# Tuning a minibinder against tRNA-specific adenosine deaminase

The target is a tRNA-specific adenosine deaminase from Actinomycetota.

Target sequence: MLDVAVAEARAGLAEGGIPIGAALFSVDGTLLGRGHNRRVQDDDPSMHAETAAFRNAGRQRDYRKTIMVTTLSPCWYCSGLVRQFTIGAVLIGEARTFHGGHDWLAEHGVEVTVLDDERCVGLMTDFIAARPELWNEDIGEPS

Starting binder sequence: SRLERVAEQAERLAAQSPLIEFRLAVRVRLRVVREDRELGILDEEEAEELREMLRRIMRRNEEAEAAQ

In silico complex, binder last:
Amino acid sequence: MLDVAVAEARAGLAEGGIPIGAALFSVDGTLLGRGHNRRVQDDDPSMHAETAAFRNAGRQRDYRKTIMVTTLSPCWYCSGLVRQFTIGAVLIGEARTFHGGHDWLAEHGVEVTVLDDERCVGLMTDFIAARPELWNEDIGEPS
Amino acid sequence: SRLERVAEQAERLAAQSPLIEFRLAVRVRLRVVREDRELGILDEEEAEELREMLRRIMRRNEEAEAAQ
Repeated sequence: MLDVAVAEARAGLAEGGIPIGAALFSVDGTLLGRGHNRRVQDDDPSMHAETAAFRNAGRQRDYRKTIMVTTLSPCWYCSGLVRQFTIGAVLIGEARTFHGGHDWLAEHGVEVTVLDDERCVGLMTDFIAARPELWNEDIGEPS
Repeated sequence: SRLERVAEQAERLAAQSPLIEFRLAVRVRLRVVREDRELGILDEEEAEELREMLRRIMRRNEEAEAAQ
């Protein structure tokens, strides 16, 4: 599961974007959809990795038996997406470079696992060092 | 049966996924069992059978991983 999200993050970086990837899986291991942050690629700051993966999964009737896998802790509105549609769990590559809404999700019954995966941390650490202004825009902290 | 299908799917995932991802999937299934019991989709006996099966599968995989 996480390997797919990491592959998306790397693809996004290779395109000049923010290296955040995500995927939506069924609990039986079926990949439903995958995507990456498209702020740069689509000139669309609302298209985070999680929203891209969710959109690409197509319309599902029931999300309770799904897992949102993402390389970085989901922001507030992506956390809201998870809760709104009762996605069963989030599997998070790292929350070191950004701590989003996963505590709030856990408080509301979403299964949450944070892996502290070195690949995910390295991708974001290197990106923030190289393009801090771009990252700051994506988290609403321009300077 | 429903129990057999859930067990088969869980065991297939366990064979092909890291233990952490498998455990997360099992926890999600346990949450859905609880919700289905509360909604009346499952009776208490059905819910307990599913919970016991899921916990047994998780324990077995933990033991197999530790023995590697």

All structures and binding effects here are computed rather than measured, so they may be mistaken.

## Round 1: L24D

The first substitution is L24D, in the binder's second helix, and the modelled interaction gets much weaker. L24 lies against the target's I67, A89, L91 and E111, a mostly nonpolar patch of beta strands. With aspartate there, the binder cannot be placed reliably. Burying a negative charge among those side chains, beside an acidic one, is probably costly. The leucine stays.

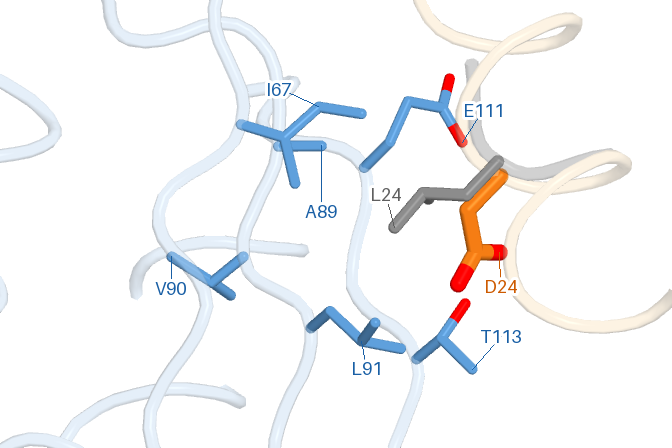
L24D overlaid on the earlier pose, with the old side chain in gray, the new one in orange, and target residues including I67, A89, L91 and E111 in blue. These views use one predicted model apiece and draw its polar contacts as dashes; the text goes by what most predictions agree on, which may be fewer bonds.

## Round 2: I20V and R29K

Together, I20V and R29K in helix 2 leave predicted binding about the same. Valine touches the target's L115 as isoleucine does, and lysine takes over arginine's contact with the target's V27. Nearby, the binder's L24 loses touch with the target's I67. Both substitutions preserve the character of the side chain, which may be why they are tolerated, but neither is kept.

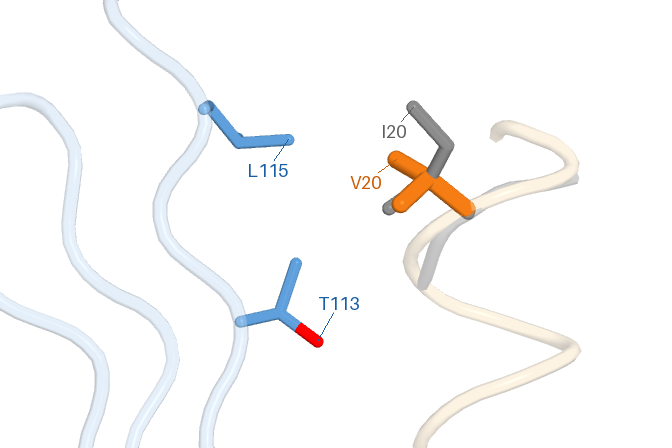
I20V beside the target's T113 and L115.

## Round 3: E21L and R27K

The helix 2 pair E21L and R27K is computed to be unfavorable. In the starting binder, E21 hydrogen-bonds to the backbone of the target's M1 and L2 and rests against M1 and L91. R27 makes a salt bridge with the target's E111 and a hydrogen bond to its T113.

The variant's position on the target is uncertain. A leucine side chain cannot make glutamate's hydrogen bonds, a plausible cost, though this round cannot separate the two substitutions. Both are dropped.

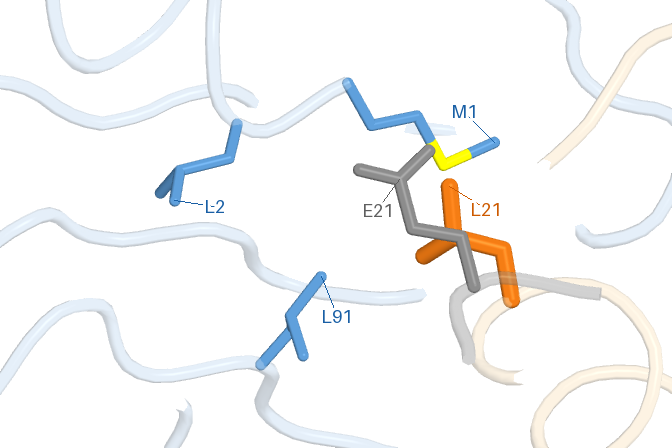
E21L with the target's M1, L2 and L91.

## Round 4: V32D

V32D, farther along helix 2, has a strongly negative predicted effect. The valine sits against R64 and K65 in a target loop, and the aspartate variant has no dependable bound structure. An acid might seem a natural partner for these basic residues, but arginine and lysine also have long hydrocarbon stems. Valine probably uses those stems in a way that a short, charged side chain cannot. V32 remains.

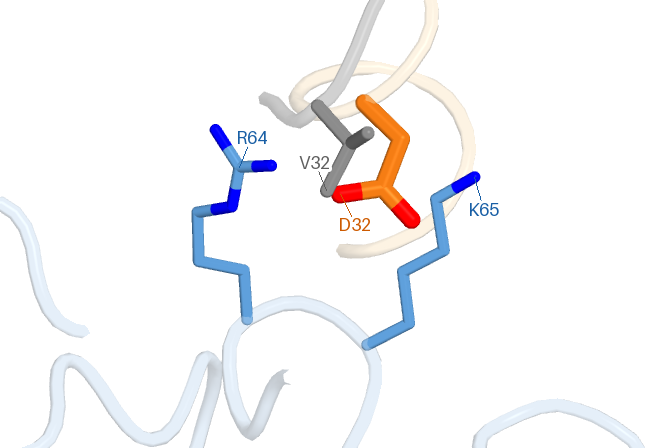
V32D next to the target's R64 and K65.

## Round 5: E21V and R29K

With E21V and R29K, the modelled interaction gets weaker. No clear binding arrangement emerges, so the new contacts are unknown. R29K, facing the target's V27, is tolerated in the pair from round 2, which puts more suspicion on E21V. Like leucine, valine has no side-chain oxygen to hydrogen-bond with the backbone of the target's M1 and L2. The starting sequence is still the best design so far.

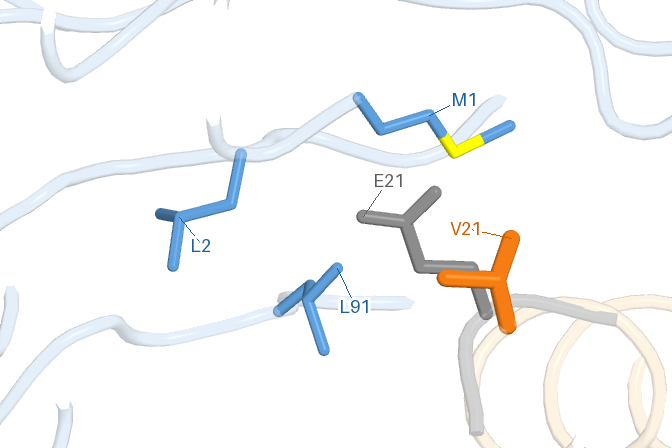
E21V alongside the target's M1, L2 and L91.

## Round 6: Q9M and D36E

This round combines Q9M in helix 1 with D36E in helix 2, and the predicted effect is negative. Originally, Q9 touches the target's D28, and D36 forms a salt bridge with the target's R64. The variant's placement is too uncertain to tell whether either contact survives. Methionine may suit an acidic neighbor less well, or the longer glutamate may misalign the salt bridge. Neither is carried forward.

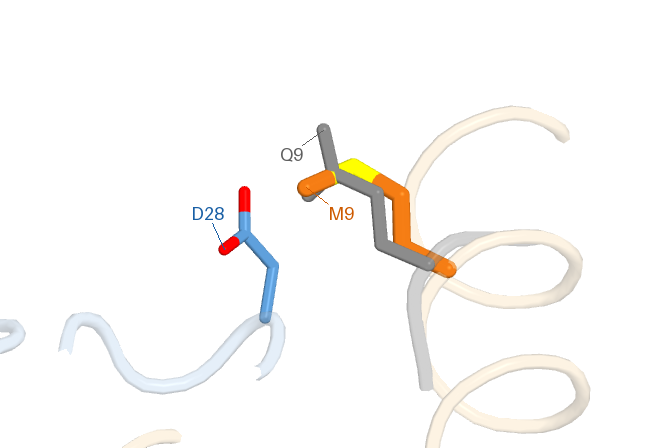
Q9M near the target's D28.

## Round 7: V28Y and R29H

The adjacent helix 2 substitutions V28Y and R29H are computed to be highly unfavorable. The binder's V28 nestles among the target's V27, G88, A89 and E111, while R29 leans on that same V27. After the change, the binder has no well-defined position. Tyrosine may be too large for a space that fits valine, although the histidine could contribute too. The pair is discarded.

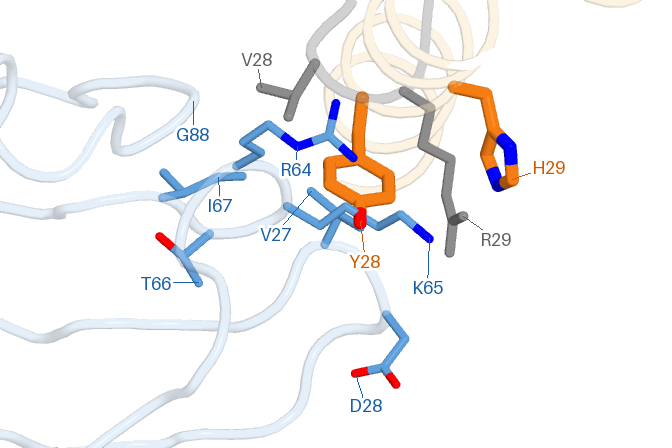
V28Y and R29H superimposed on the earlier pose, with target residues including V27, K65, I67 and G88.

## Round 8: R31K

With R31K in helix 2, the modelled interaction gets stronger. Arginine hydrogen-bonds to the backbone of the target's G88 and G109, both in loops, and lysine keeps the same partners. The contacts alone therefore do not explain the gain, though lysine's compact amino group may fit between the backbone oxygens more easily. This becomes the best design so far, and K31 is carried forward.

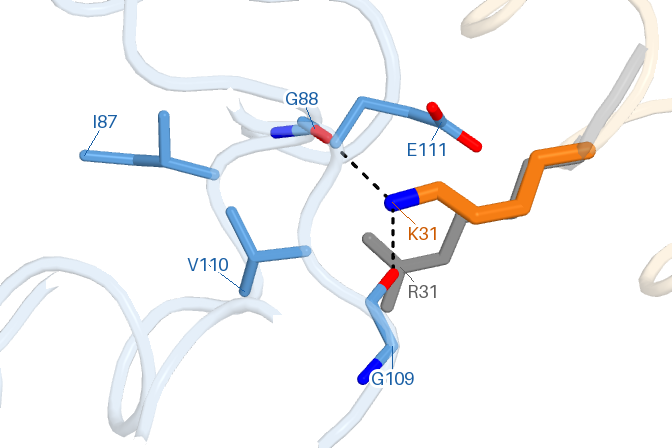
R31K among target residues including G88, G109 and E111.

## Round 9: Q9R and V32P

Adding Q9R and V32P makes the modelled interaction far weaker. These replace the binder residues that touch the target's D28 and its R64 and K65, respectively, and no trustworthy complex results. Proline is the likelier culprit, since in the middle of a helix it removes a backbone hydrogen bond and tends to cause a kink. Q9R is not tested separately, however. Both are set aside.

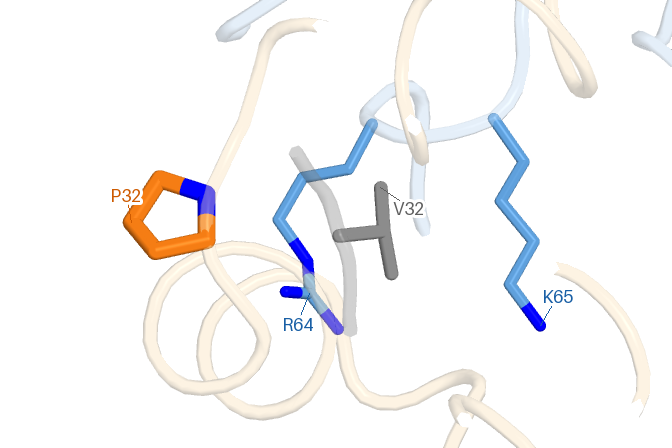
V32P laid over the earlier pose, beside the target's R64 and K65.

## Round 10: I41E

The predicted effect of I41E, in the binder loop after helix 2, is strongly negative. I41 has no consistent contact with the target, yet replacing it leaves the binding arrangement unresolved. No lost interface contact at this position accounts for that. The isoleucine may help hold the binder's own helices together, a job poorly suited to a charged residue. I41 stays.

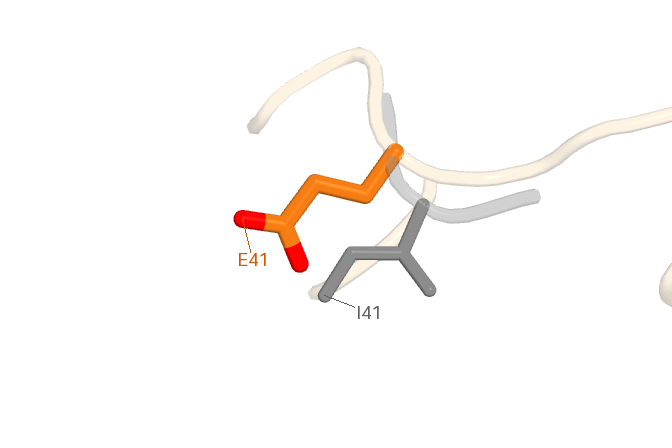
I41E, with no target residue near enough to be shown.

## Round 11: V33T

V33T in helix 2 is computed to be very unfavorable. The valine makes no lasting contact with the target, and the threonine variant cannot be positioned with any certainty. The two side chains have nearly the same shape, so one possibility is that the new hydroxyl disturbs nonpolar packing inside the binder. The substitution is not kept.

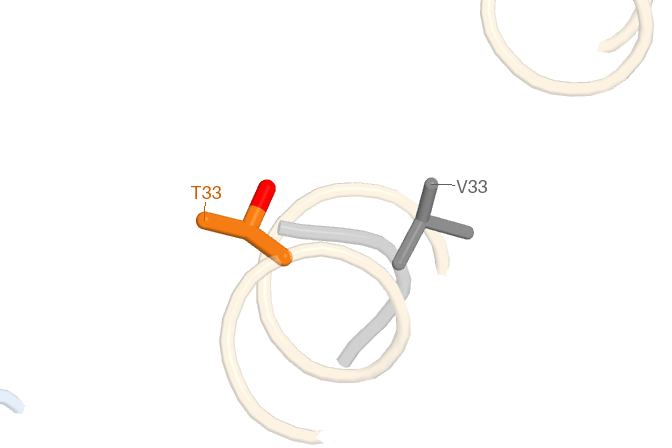
V33T overlaid on the earlier pose, with no target residue close enough to draw.

## Round 12: R27K

On its own, R27K leaves the modelled interaction essentially unchanged. Lysine still lies against the target's E111, but it loses arginine's salt bridge to that residue and the hydrogen bond to the target's T113. Those polar links seem to add little overall, perhaps because water can satisfy the same groups. The best design so far retains R27.

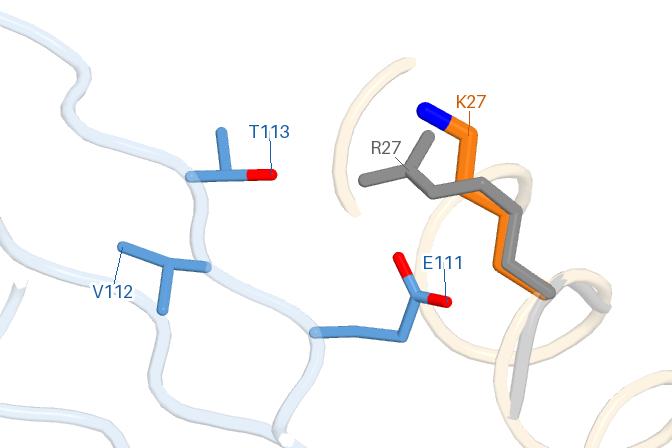
R27K facing the target's E111, V112 and T113.

## Round 13: R27H and V28K

Pairing R27H with V28K has a large negative predicted effect. Beforehand, R27 reaches the target's E111 and T113, and V28 fits against its V27, G88, A89 and E111. Afterward, the binder's placement is unreliable. Lysine at position 28, like the earlier tyrosine, may be too big and polar for the site, though both come with a second substitution that could share the blame. Neither change is adopted.

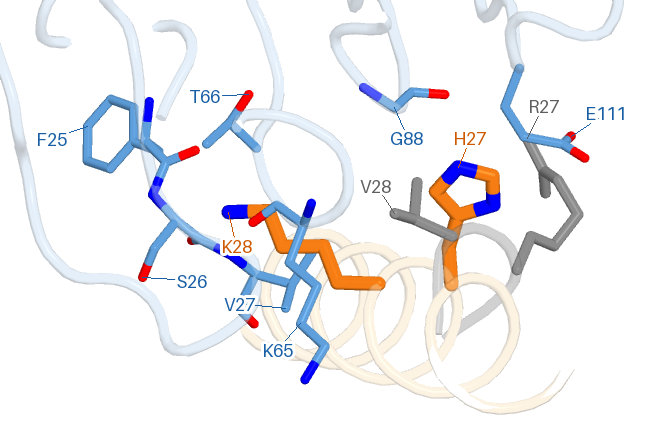
V28K and R27H on the earlier pose, with target residues including V27, K65, G88 and E111.

## Round 14: R29Y and E44D

The modelled interaction weakens with R29Y in helix 2 and E44D in helix 3. Tyrosine keeps arginine's contact with the target's V27, and neither acid at binder position 44 steadily touches the target. The contacts offer no explanation, though losing a positive charge near the target's D28 could matter, as could aspartate's lower tendency to form helices. The pair is dropped.

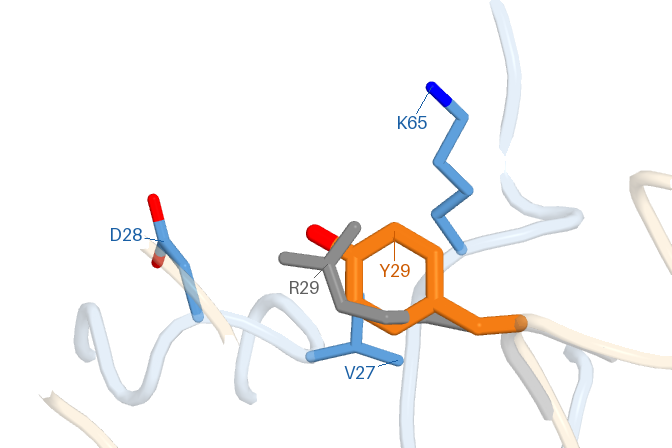
R29Y with the target's V27, D28 and K65.

## Round 15: I20V

I20V alone is computed to be roughly neutral. Either side chain touches the target's L115, so isoleucine's extra carbon appears to contribute little. This agrees with round 2 and suggests that a smaller nonpolar residue is enough for the contact. The best design so far is unchanged.

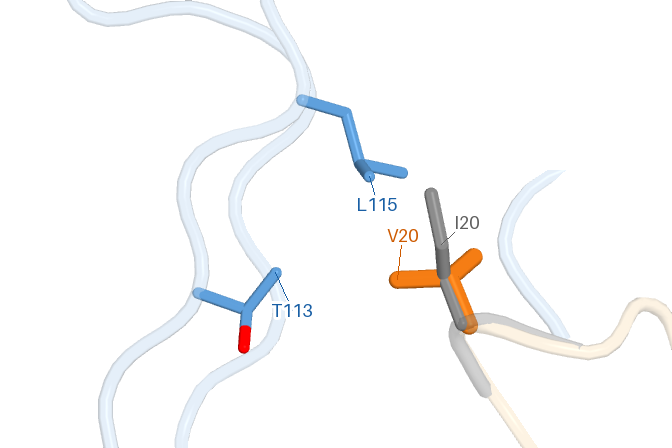
I20V near the target's T113 and L115.

## Round 16: L39R

L39R, late in helix 2, makes no appreciable difference to predicted binding. Leucine has no regular contact with the target, whereas arginine brings a positive charge close to the target's R64. Like charges repel, but flexible surface side chains can often turn toward water, which may soften the cost. The substitution is left behind.

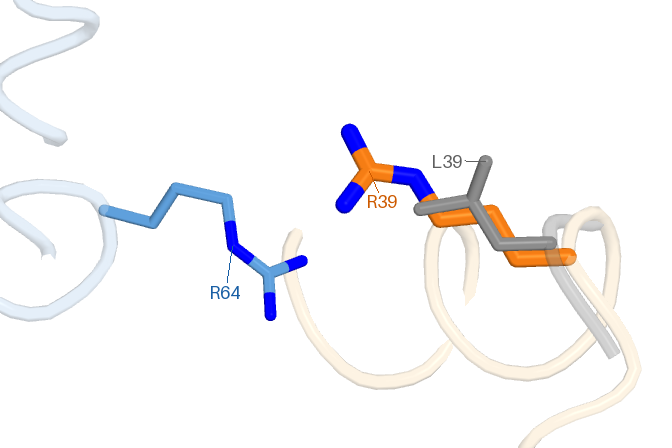
L39R beside the target's R64.

## Round 17: R29Y and L39R

When R29Y accompanies L39R, the predicted effect is negative. Tyrosine again maintains the contact with the target's V27, and the new arginine again approaches its R64. The binder's I20 also picks up a contact with the target's T113. Since L39R alone is about neutral and both pairs containing R29Y lose ground, tyrosine is the likely liability. Neither substitution is kept.

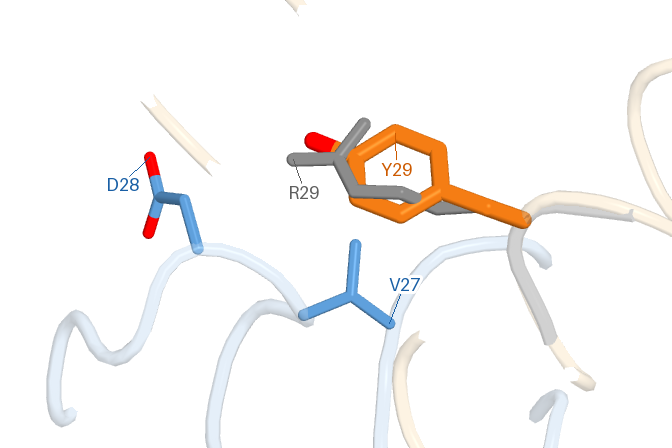
R29Y next to the target's V27 and D28.

## Round 18: V32E

V32E is computed to be unfavorable. Where valine touches both R64 and K65 of the target, glutamate lies along K65 and forms a salt bridge with it, giving up R64. The penalty is smaller than for aspartate, perhaps because the longer side chain preserves some packing. Even so, the new charge pair does not appear to make up for valine's nonpolar fit, and V32 stays.

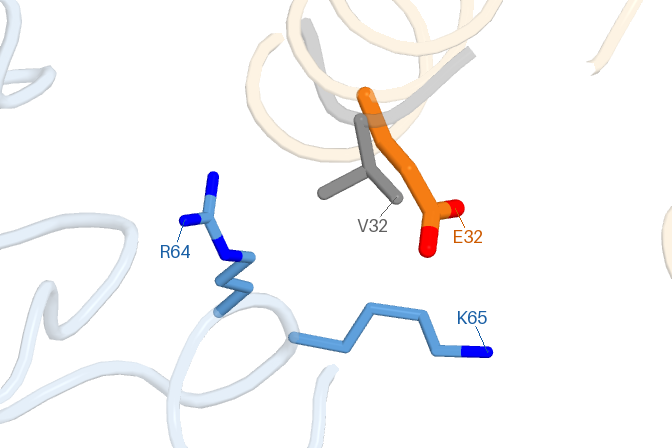
V32E with the target's R64 and K65.

## Round 19: I20P and R27K

With I20P and R27K together, the modelled interaction gets much stronger. Proline keeps isoleucine's contact with the target's L115. Lysine rests against the target's E111, again without arginine's salt bridge or its hydrogen bond to T113.

R27K alone is about neutral in round 12, so the gain appears to need the proline, either by itself or in combination with the lysine. The contacts do not reveal why. Position 20 lies near the start of helix 2, where proline's rigid ring can help set the backbone in place without interrupting the helix. Both substitutions are kept.

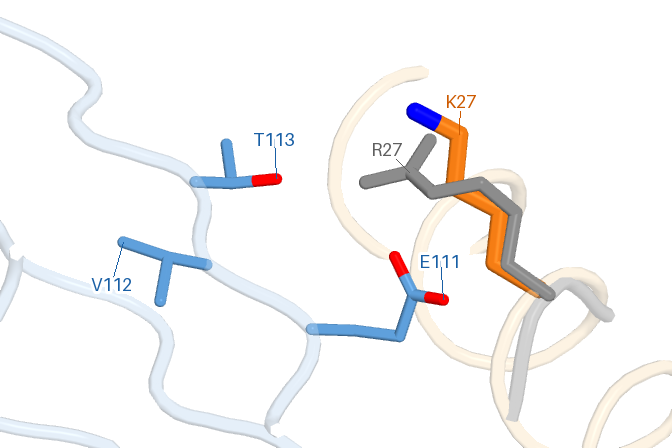
R27K alongside the target's E111, V112 and T113.

## The final design

The best design overall comes from round 19. It carries I20P, R27K and R31K, and its predicted interaction is much stronger than that of the starting binder.

Final binder sequence: SRLERVAEQAERLAAQSPLPEFRLAVKVRLKVVREDRELGILDEEEAEELREMLRRIMRRNEEAEAAQ

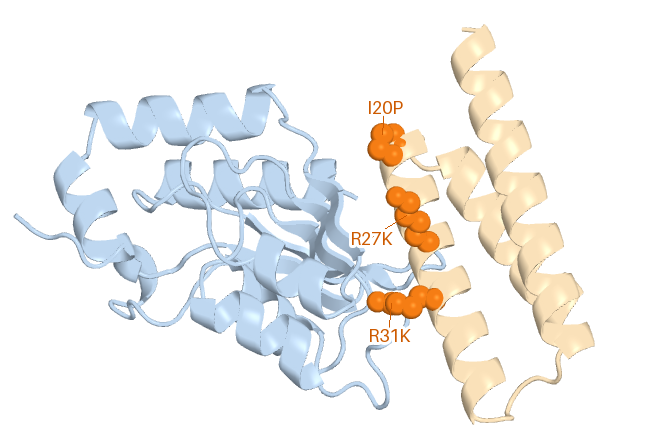
The whole final complex, with the target in pale blue, the binder in pale orange, and the side chains from I20P, R27K and R31K as orange spheres.

## What this target wants from a binder

The predictions favor a helix that lays a nonpolar face across the target's strands and neighboring loops. At its center, the binder's L24 meets the target's A89, L91, E111 and T113. Compact valines appear to suit binder positions 28, against the target's V27, G88, A89 and E111, and 32, against its R64 and K65. The binder's A25 and R29 also cover the target's V27.

Around that face, the favored design uses polar side chains to reach the target's backbone: glutamate at binder position 21 for M1 and L2, and lysine at 31 for G88 and G109. The binder's acidic E35 and D36 pair with the target's R64, while Q9 touches its D28. Proline at binder position 20 with lysine at 27 is the best combination tried at those sites, even though it gives up a salt bridge.

The predictions argue against aspartate at binder position 24 and either acid at 32, even with opposite charges near the latter. Less directly, because the evidence comes from pairs, they disfavor large residues at 28, nonpolar ones at 21, tyrosine at 29 and a mid-helix proline at 32. They also favor keeping V33 and I41 nonpolar, probably because these support the binder's own fold.